# Tuning a minibinder against an NlpC/P60 domain-containing protein

The target is an NlpC/P60 domain-containing protein.

Target sequence: MFAIATLMALVQQVSGTPYISGGDSPAGTDCSGLASWVSNMATGRPVYGDRFNTGNQERALLARGFKYGTQPGALVIGWNSGHTAVTLPDGTAVSSGEGGHGVKIGGGGAYQRQFSHHMYLPMEPEAPQDAPMDPFAPRHPRRSIRWPPRHPSN

Starting binder: MTFKEIMKKYGPYIKKTYELYKKYRLSRREHLALIRAQLQALKKDKKNKKALEAYKAFYEFWKSLN

Structure prediction before any mutation:
């Protein structure tokens, strides 16, 4: 399971992906393809593949460990038969297909009035992590931390 | 390949992913997850062989840092 920072990085990495019904790649995706990507990353799964649609996403999200309803500070996905959207743990909305756009940060999020279904994934606090690794840092035997020789990350 | 060699030969191809790693202060495991996503997409799309080559090298480097 990954922290909110990882979900934000994923969303930034795929932002601008064109809207293509049934797509599941940077070449194009749809509303449920985006929701599948986010839920896959959040649960440590390969981002692309094993995607769902709004017709089967309840079952898919259950299998990914989501719970019915909503929870403050959780990853929340809302949907109806025709659309789905995501609210990240910090409240950031992300979707594909809103306002004629592909994947974008913004929009109505998971709590839009049109959505009659909601599921959430409780997000654990980010585990204490060393600063970003720098492969140039001097190696310490059996340490898991690496940092740059130019700017120590711890 | 060393990190310097990867950045010299492949820097432009992996730039966005490495910038996100630094921006969000991702762990090694989180960085590898983003690299794997790019690899997965590039393996399906054969029209950018250089990008695929770049992400393979980047992945193997970061995976090897245990």
């Amino acid at each position: 399971m990954f922290a909110i920072a990882t979900l934000m990085a994923l969303v930034q990495q795929v932002s601008g992906t064109p809207y293509i019904s049934g797509g599941d790649s940077p070449a194009g995706t749809d509303c449920s393809g985006l929701a599948s990507w986010v839920s896959n990353m959040a649960t440590g799964r390969p981002v692309y593949g094993d995607r769902f649609n709004t017709g089967n996403q309840e079952r898919a999200l259950l299998a990914r460990g989501f719970k019915y309803g909503t929870q403050p500070g959780a990853l929340v996905i809302g949907w109806n038969s025709g659309h789905t959207a995501v609210t990240l743990p910090d409240g950031t909305a992300v979707s594909s297909g809103e306002g004629g756009h592909g994947v974008k940060i913004g929009g109505g999020g998971a709590y839009q009035r049109q959505f009659s279904h909601h599921m959430y994934l409780p997000m654990e606090p980010e585990a204490p992590q060393d600063a970003p690794m720098d492969p140039f840092a001097p190696r310490h035997p059996r340490r898991s931390i690496r940092w740059p020789p130019r700017h120590p990350s711890n | 390949m060393t990190f310097k060699e990867i950045m010299k030969k492949y820097g432009p191809y992996i730039k966005k992913t490495y910038e996100l790693y630094k921006k969000y202060r991702l762990s090694r495991r989180e960085h590898l997850a983003l690299i794997r996503a790019q690899l997965q997409a590039l393996k399906k799309d054969k029209k950018n062989k250089k990008a695929l080559e770049a992400y393979k090298a980047f992945y193997e480097f970061w995976k090897s840092l245990n």

Every structure and binding effect described here is a computer prediction, not a measurement.

## Step 1: Glu30→Leu/Phe61→Ala

The starting binder is our first template. Its Glu30, in helix 2, touches target Phe2 and hydrogen-bonds to Thr6, while its Phe61, in helix 3, has no consistent target contact.

The binder bearing Glu30→Leu/Phe61→Ala is predicted to engage the target far less tightly than the template does. No reliable bound structure emerges. Leucine cannot make the hydrogen bond, and alanine may hollow out the binder's core, so either could be responsible.

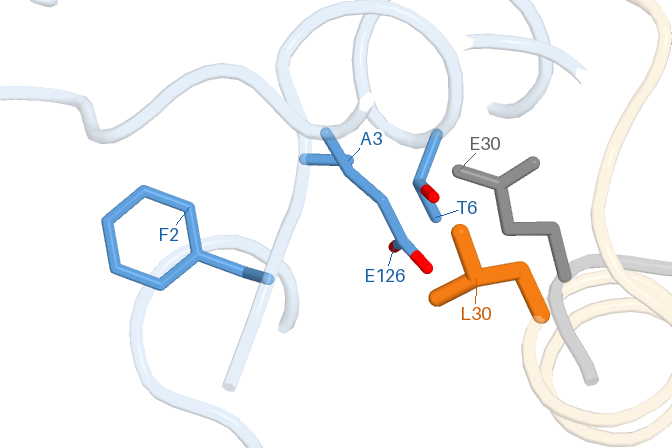
Glu30→Leu, with the old side chain in gray, the new one in orange, and target Phe2, Ala3, Thr6 and Glu126 in blue. In every panel, a dashed line is a polar contact in that particular model; only those that persist from model to model count as bonds in the text.

## Step 2: Leu26→Ser/Ala41→Phe

Binder Leu26, in a loop, rests on target Ala5 and Ala9. Binder Ala41, in helix 2, sits against target Pro26 and Tyr48.

This variant's predicted affinity sinks far below the template's, and its placement becomes uncertain. Serine may give up a hydrophobic contact, and phenylalanine may be too bulky for alanine's space.

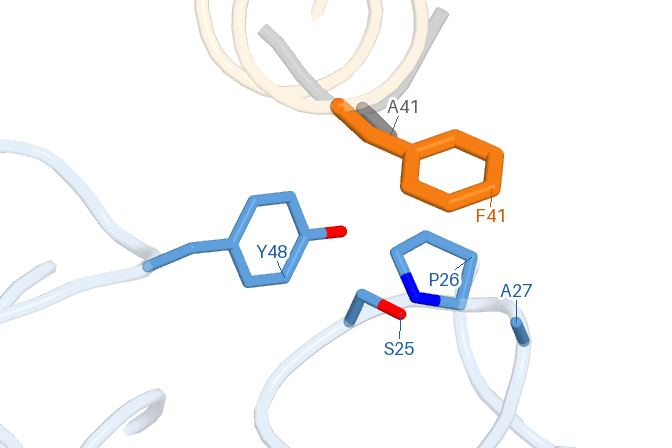
Ala41→Phe beside target Ser25, Pro26, Ala27 and Tyr48.

## Step 3: Arg25→Val

Arg25 lies in a binder loop, with no regular partner on the target.

Applied to this binder, Arg25→Val is predicted to be highly detrimental to binding, leaving no dependable complex. Contacts do not explain this; perhaps the branched valine distorts the turn between helices.

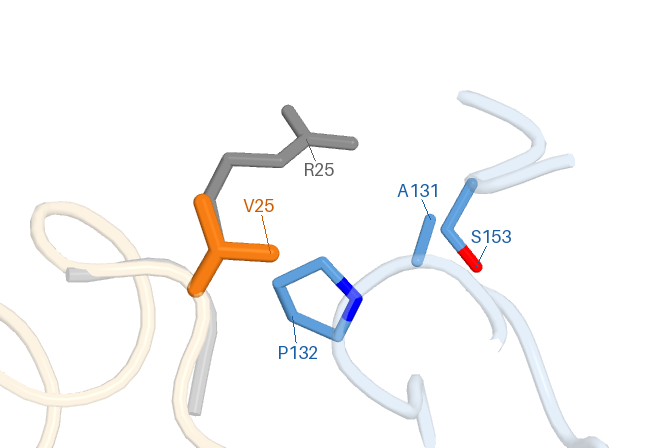
Arg25→Val, laid onto the template's pose, with target Ala131, Pro132 and Ser153.

## Step 4: Leu20→Tyr/Asn66→Asp

Binder Leu20, in helix 1, nestles among target Ala9, Gln12 and Gln13. Asn66, the binder's last residue, makes no lasting contact.

With both mutations applied, modelled binding is sharply reduced. The binder finds no convincing position. Tyrosine plausibly crowds the target helix, though the added terminal charge cannot be ruled out.

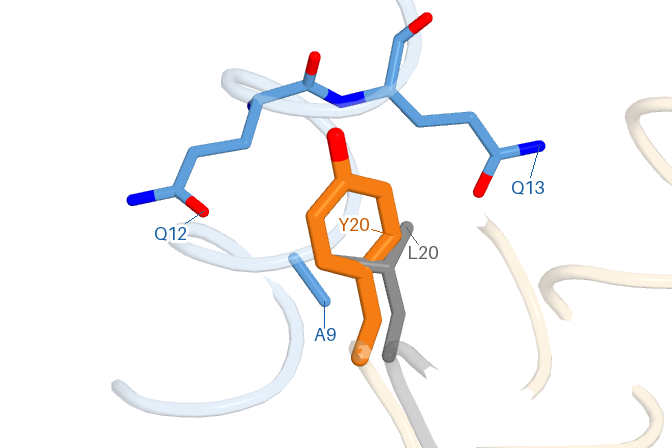
Leu20→Tyr with target Ala9, Gln12 and Gln13.

## Step 5: Tyr24→Asp

At the end of helix 1, binder Tyr24 covers target Met8, Ala9 and Gln12.

With Tyr24→Asp, the binder's computed hold loosens drastically, and no trustworthy pose remains. A short, charged side chain is probably a poor substitute for a ring on this largely nonpolar patch.

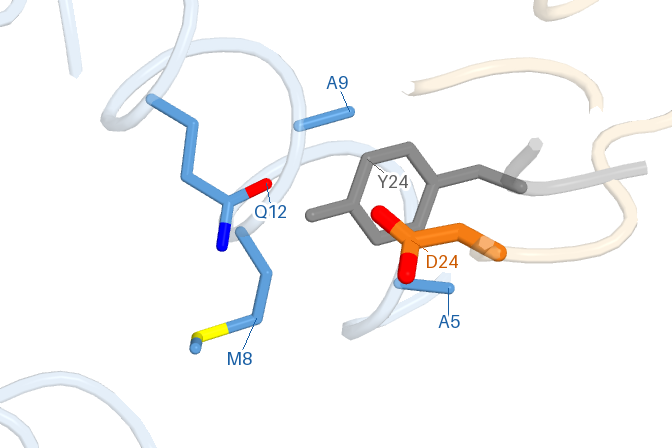
Tyr24→Asp with target Ala5, Met8, Ala9 and Gln12.

## Step 6: Glu30→Trp

The Glu30→Trp variant is built from the still unchanged template, replacing the side chain that meets target Phe2 and Thr6. It is predicted to be the weaker binder.

Tryptophan touches Thr6 without a hydrogen bond. The binder shifts, and its Leu34 gains target Met41, but its residues 29, 30 and 33 all lose Phe2. Extra bulk apparently cannot replace the polar link.

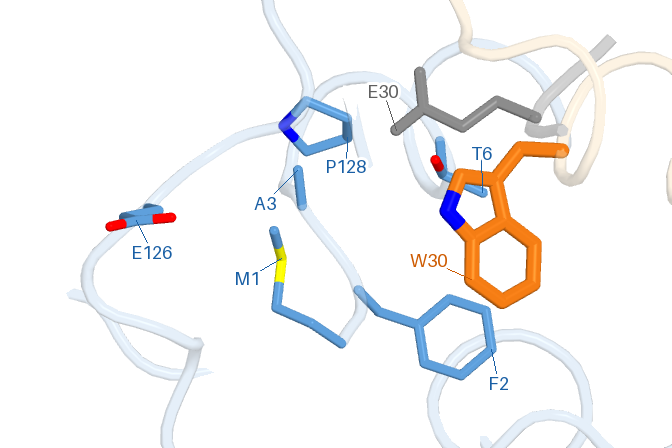
Glu30→Trp among target residues including Phe2, Thr6 and Glu126.

## Step 7: Gln38→Leu

Binder Gln38, in helix 2, leans on target Gln13.

The binder bearing Gln38→Leu is expected to engage the target less tightly than the template does. Leucine still reaches Gln13, but the pose changes, and binder Gln40 loses both its packing and its backbone hydrogen bond with target Tyr48. A polar side chain may be the better neighbour for Gln13's amide.

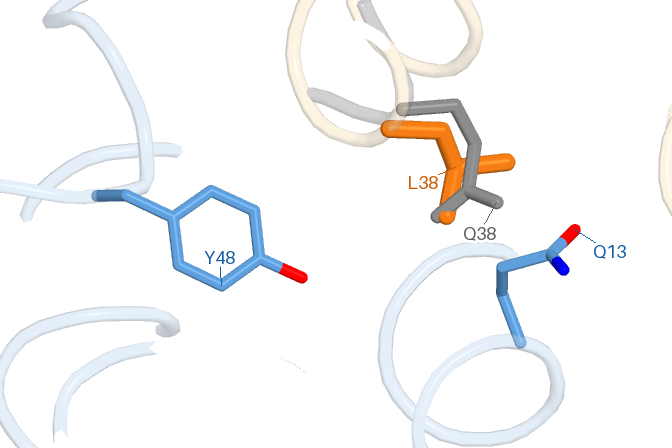
Gln38→Leu with target Gln13 and Tyr48.

## Step 8: Lys22→Arg/Ser27→Thr

Neither binder Lys22, in helix 1, nor Ser27, in the following loop, keeps in touch with the target.

This variant's predicted affinity rises above the template's, so it becomes the new template. Arg22 has no stable contact, Thr27 grazes target Arg150, and binder Glu30 gains a salt bridge to that arginine. The benefit may therefore be indirect, and neither mutation can claim it alone.

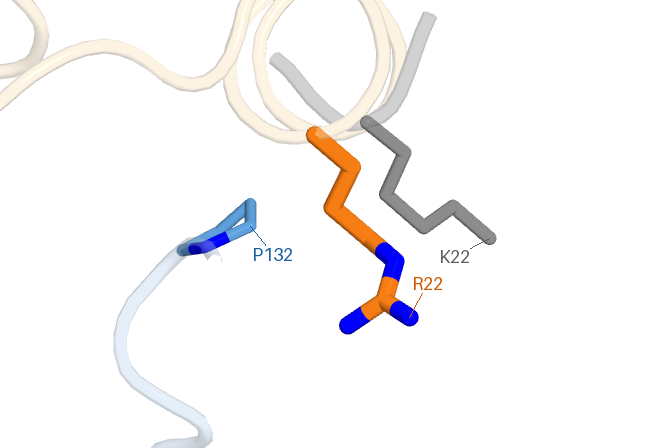
Lys22→Arg with target Pro132.

## Step 9: Ala41→Gly

This mutation removes the methyl group that binder Ala41 presses against target Pro26 and Tyr48.

Ala41→Gly is predicted to be beneficial for binding, and it joins the template. Glycine only brushes those residues, but binder Lys44 now meets target Ser25 and Tyr48 and hydrogen-bonds to the backbone of Asp24. Binder Gln38 loses a hydrogen bond to target Gln13. Glycine usually costs helix stability, yet here it may let helix 2 settle closer to the target's loops.

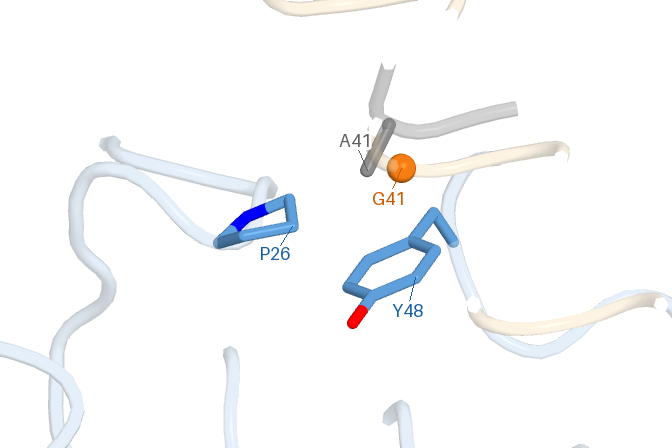
Ala41→Gly beside target Pro26 and Tyr48.

## Step 10: Glu30→Gln/Gln38→Arg

Binder Glu30 touches target Phe2, hydrogen-bonds to Thr6 and pairs with Arg150. Binder Gln38 lies against target Gln13.

With both mutations applied, modelled binding is enhanced, and both are carried forward. Gln30 keeps only the Thr6 hydrogen bond, and Arg38 stays on Gln13. The binder repositions, bringing its Met7 onto target Trp147 and its Pro12 onto target Pro148 and Pro149, while helix 2 sheds contacts with Phe2, Met41 and Val47. The new helix 1 packing may outweigh those losses, though which mutation drives it is unclear.

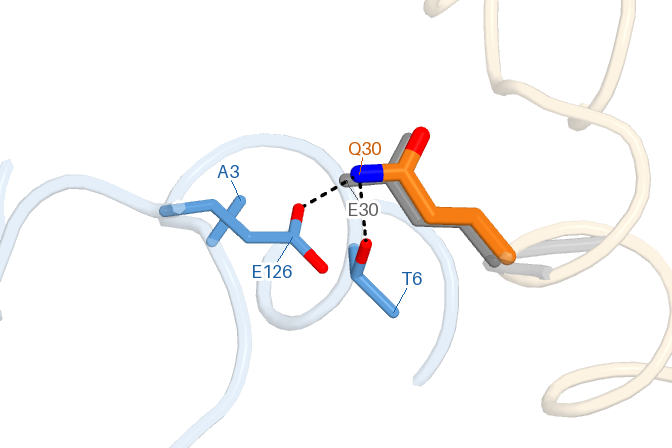
Glu30→Gln, with the old binder laid onto the new pose, near target Ala3, Thr6 and Glu126.

## Step 11: Leu20→Val/Leu34→Val

Both binder leucines contact target Ala9 and Gln13. Leu20 also reaches target Gln12, and Leu34 reaches target Leu10.

With the two valines, the predicted hold loosens. Val20 loses Gln13, while Val34 retains only Leu10 and a backbone hydrogen bond to Gln13. Binder Gln30 also lets go of target Thr6. Valine is probably too short at one or both sites, and it suits helices less well.

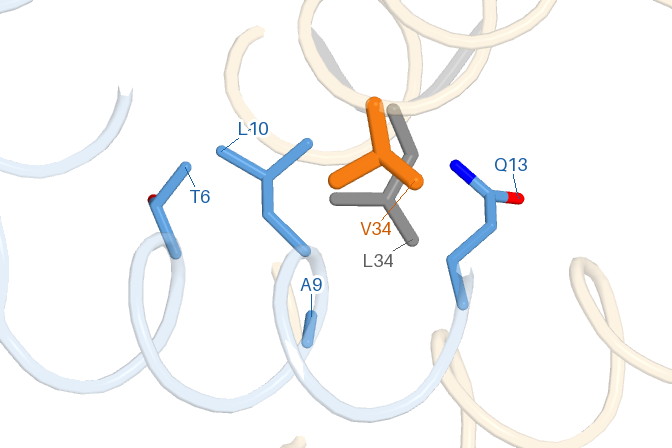
Leu34→Val with target Thr6, Ala9, Leu10 and Gln13.

## Step 12: Thr27→Leu/Lys44→Ser

In the template, Thr27 touches target Ala131. Binder Lys44 forms a salt bridge with target Asp24 and lies along Ser25 and Tyr48.

The variant is predicted to be much the weaker binder. Leu27 meets target Gln129 instead, and Ser44 scarcely reaches Ser25. As the pose moves, binder Ala37 regains target Val47, but binder Met7 and Pro12 lose Trp147, Pro148 and Pro149. Losing lysine's reach and charge is a likely cause, although Leu27 may contribute.

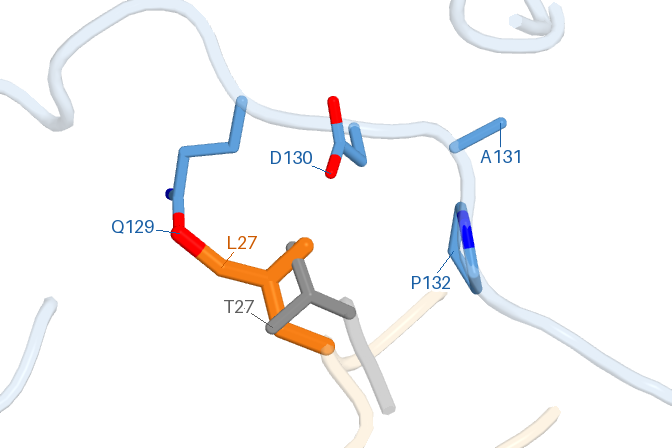
Thr27→Leu with target Gln129, Asp130, Ala131 and Pro132.

## Step 13: Lys15→Ile/Gly41→Met

Binder Lys15, in helix 1, rests on target Trp147, while binder Gly41 skims target Pro26 and Tyr48.

The binder bearing both mutations is computed to engage the target far less tightly than the template does, and it cannot be placed reliably. As in step 2, crowding at position 41 is plausible, but a second mutation again clouds the verdict.

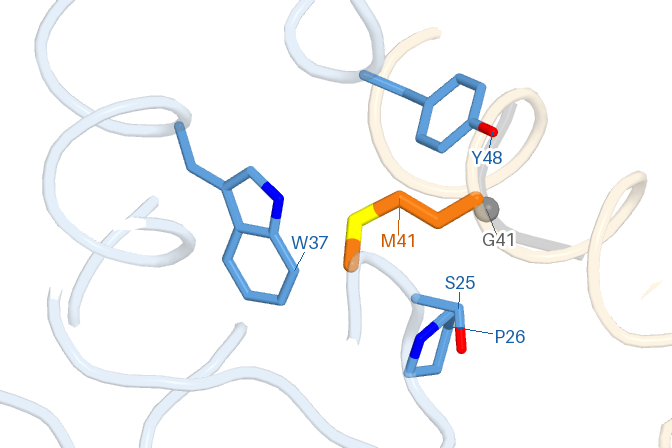
Gly41→Met with target Ser25, Pro26, Trp37 and Tyr48.

## Step 14: Lys15→Met/Tyr24→Ile

Here binder Lys15, on target Trp147, changes together with binder Tyr24, on target Met8, Ala9 and Gln12.

The variant's expected affinity falls far below the template's. Met15 just grazes target His151, and Ile24 contacts target Ala5 and Ala9. The shifted helix 1 picks up contacts with target Gln13, Asp134 and Phe136, but its Pro12 leaves target residues 148–150. Position 24 may need the ring's breadth, consistent with step 5, though Met15 could share the blame.

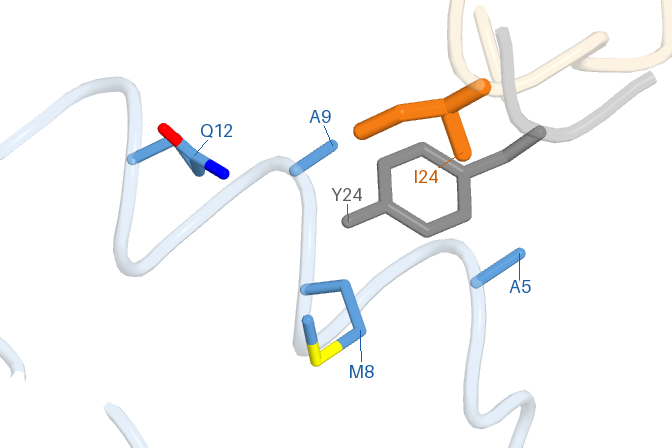
Tyr24→Ile with target Ala5, Met8, Ala9 and Gln12.

## Step 15: Glu19→Arg

Binder Glu19, in helix 1, sits against target Trp147 and hydrogen-bonds to it.

Glu19→Arg is predicted to be roughly neutral for binding, so the template keeps glutamate. Arg19 finds no steady partner, and binder Met7 and Pro12 lose contacts as the pose changes. Binder Arg28 gains target Met133, which may partly compensate.

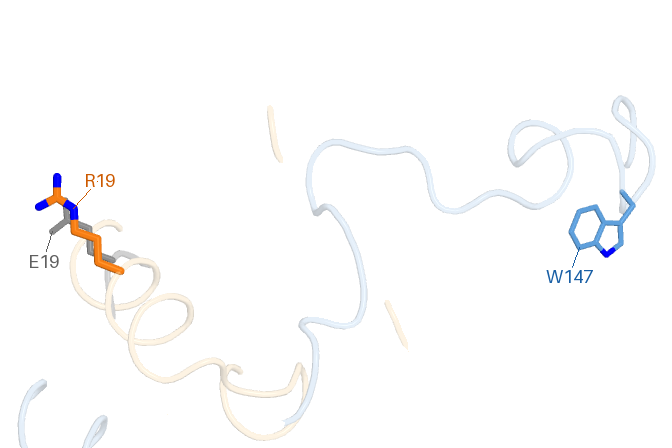
Glu19→Arg with target Trp147.

## Step 16: Asp45→Ser/Trp62→Tyr

Binder Asp45, in helix 2, touches target Pro26 and hydrogen-bonds to Ser25 and the backbone of Ala27. Binder Trp62, in helix 3, lies against target Phe136.

With both mutations applied, predicted binding is greatly reduced. Tyr62 keeps Phe136, but Ser45 makes only glancing contact with Pro26. Binder Tyr18 and Tyr21 gain Phe136, while binder Lys16 and Thr17 lose contacts with target Gln13. Serine is probably too short to replace aspartate's hydrogen bonds, although its effect is not isolated.

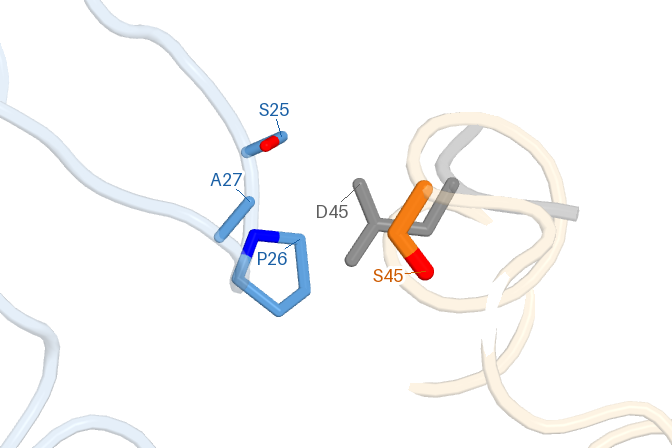
Asp45→Ser with target Ser25, Pro26 and Ala27.

## The resulting design

The best design is the template from step 10, carrying Lys22→Arg/Ser27→Thr/Glu30→Gln/Gln38→Arg/Ala41→Gly. It is predicted to bind far better than the starting binder, with a confidently modelled interface.

Final binder: MTFKEIMKKYGPYIKKTYELYRKYRLTRRQHLALIRARLQGLKKDKKNKKALEAYKAFYEFWKSLN

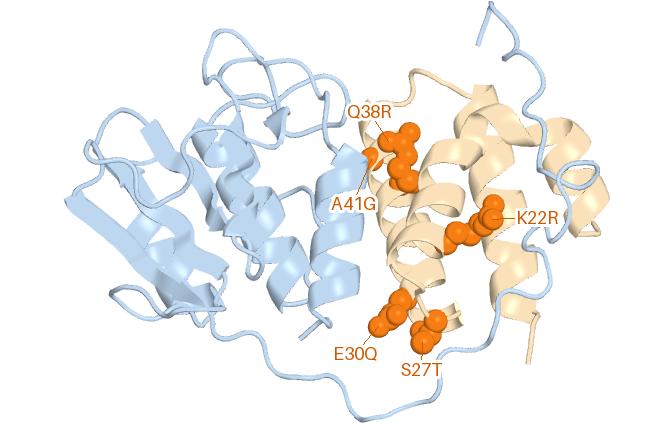
The final complex, with the target in pale blue, the binder in pale orange, and side chains that differ from the start as orange spheres.

## What this target wants

Along the target helix from Ala5 to Gln13, the predictions favor well-fitted hydrophobic side chains: leucines at binder positions 20 and 34, and tyrosine at 24. Beside these, they favor polar residues, with a hydrogen-bonding partner for target Thr6 at position 30 and a long polar side chain against target Gln13 at 38.

Farther along helix 2, they prefer glycine at 41, with Lys44 and Asp45 gripping the target's Asp24–Ala27 loop and Gln40 holding target Tyr48. In the final model, helix 1 also covers target Trp147–Arg150, and binder Phe3, Phe61 and Trp62 gather around target Phe136, though these contacts are less well tested.

The predictions argue against valine at 25, aspartate at 24, tryptophan at 30 and leucine at 38, each tested alone. Paired mutations add more tentative warnings against bulk at 41, resizing the leucines at 20 and 34, and shortening the charged side chains at 44 and 45.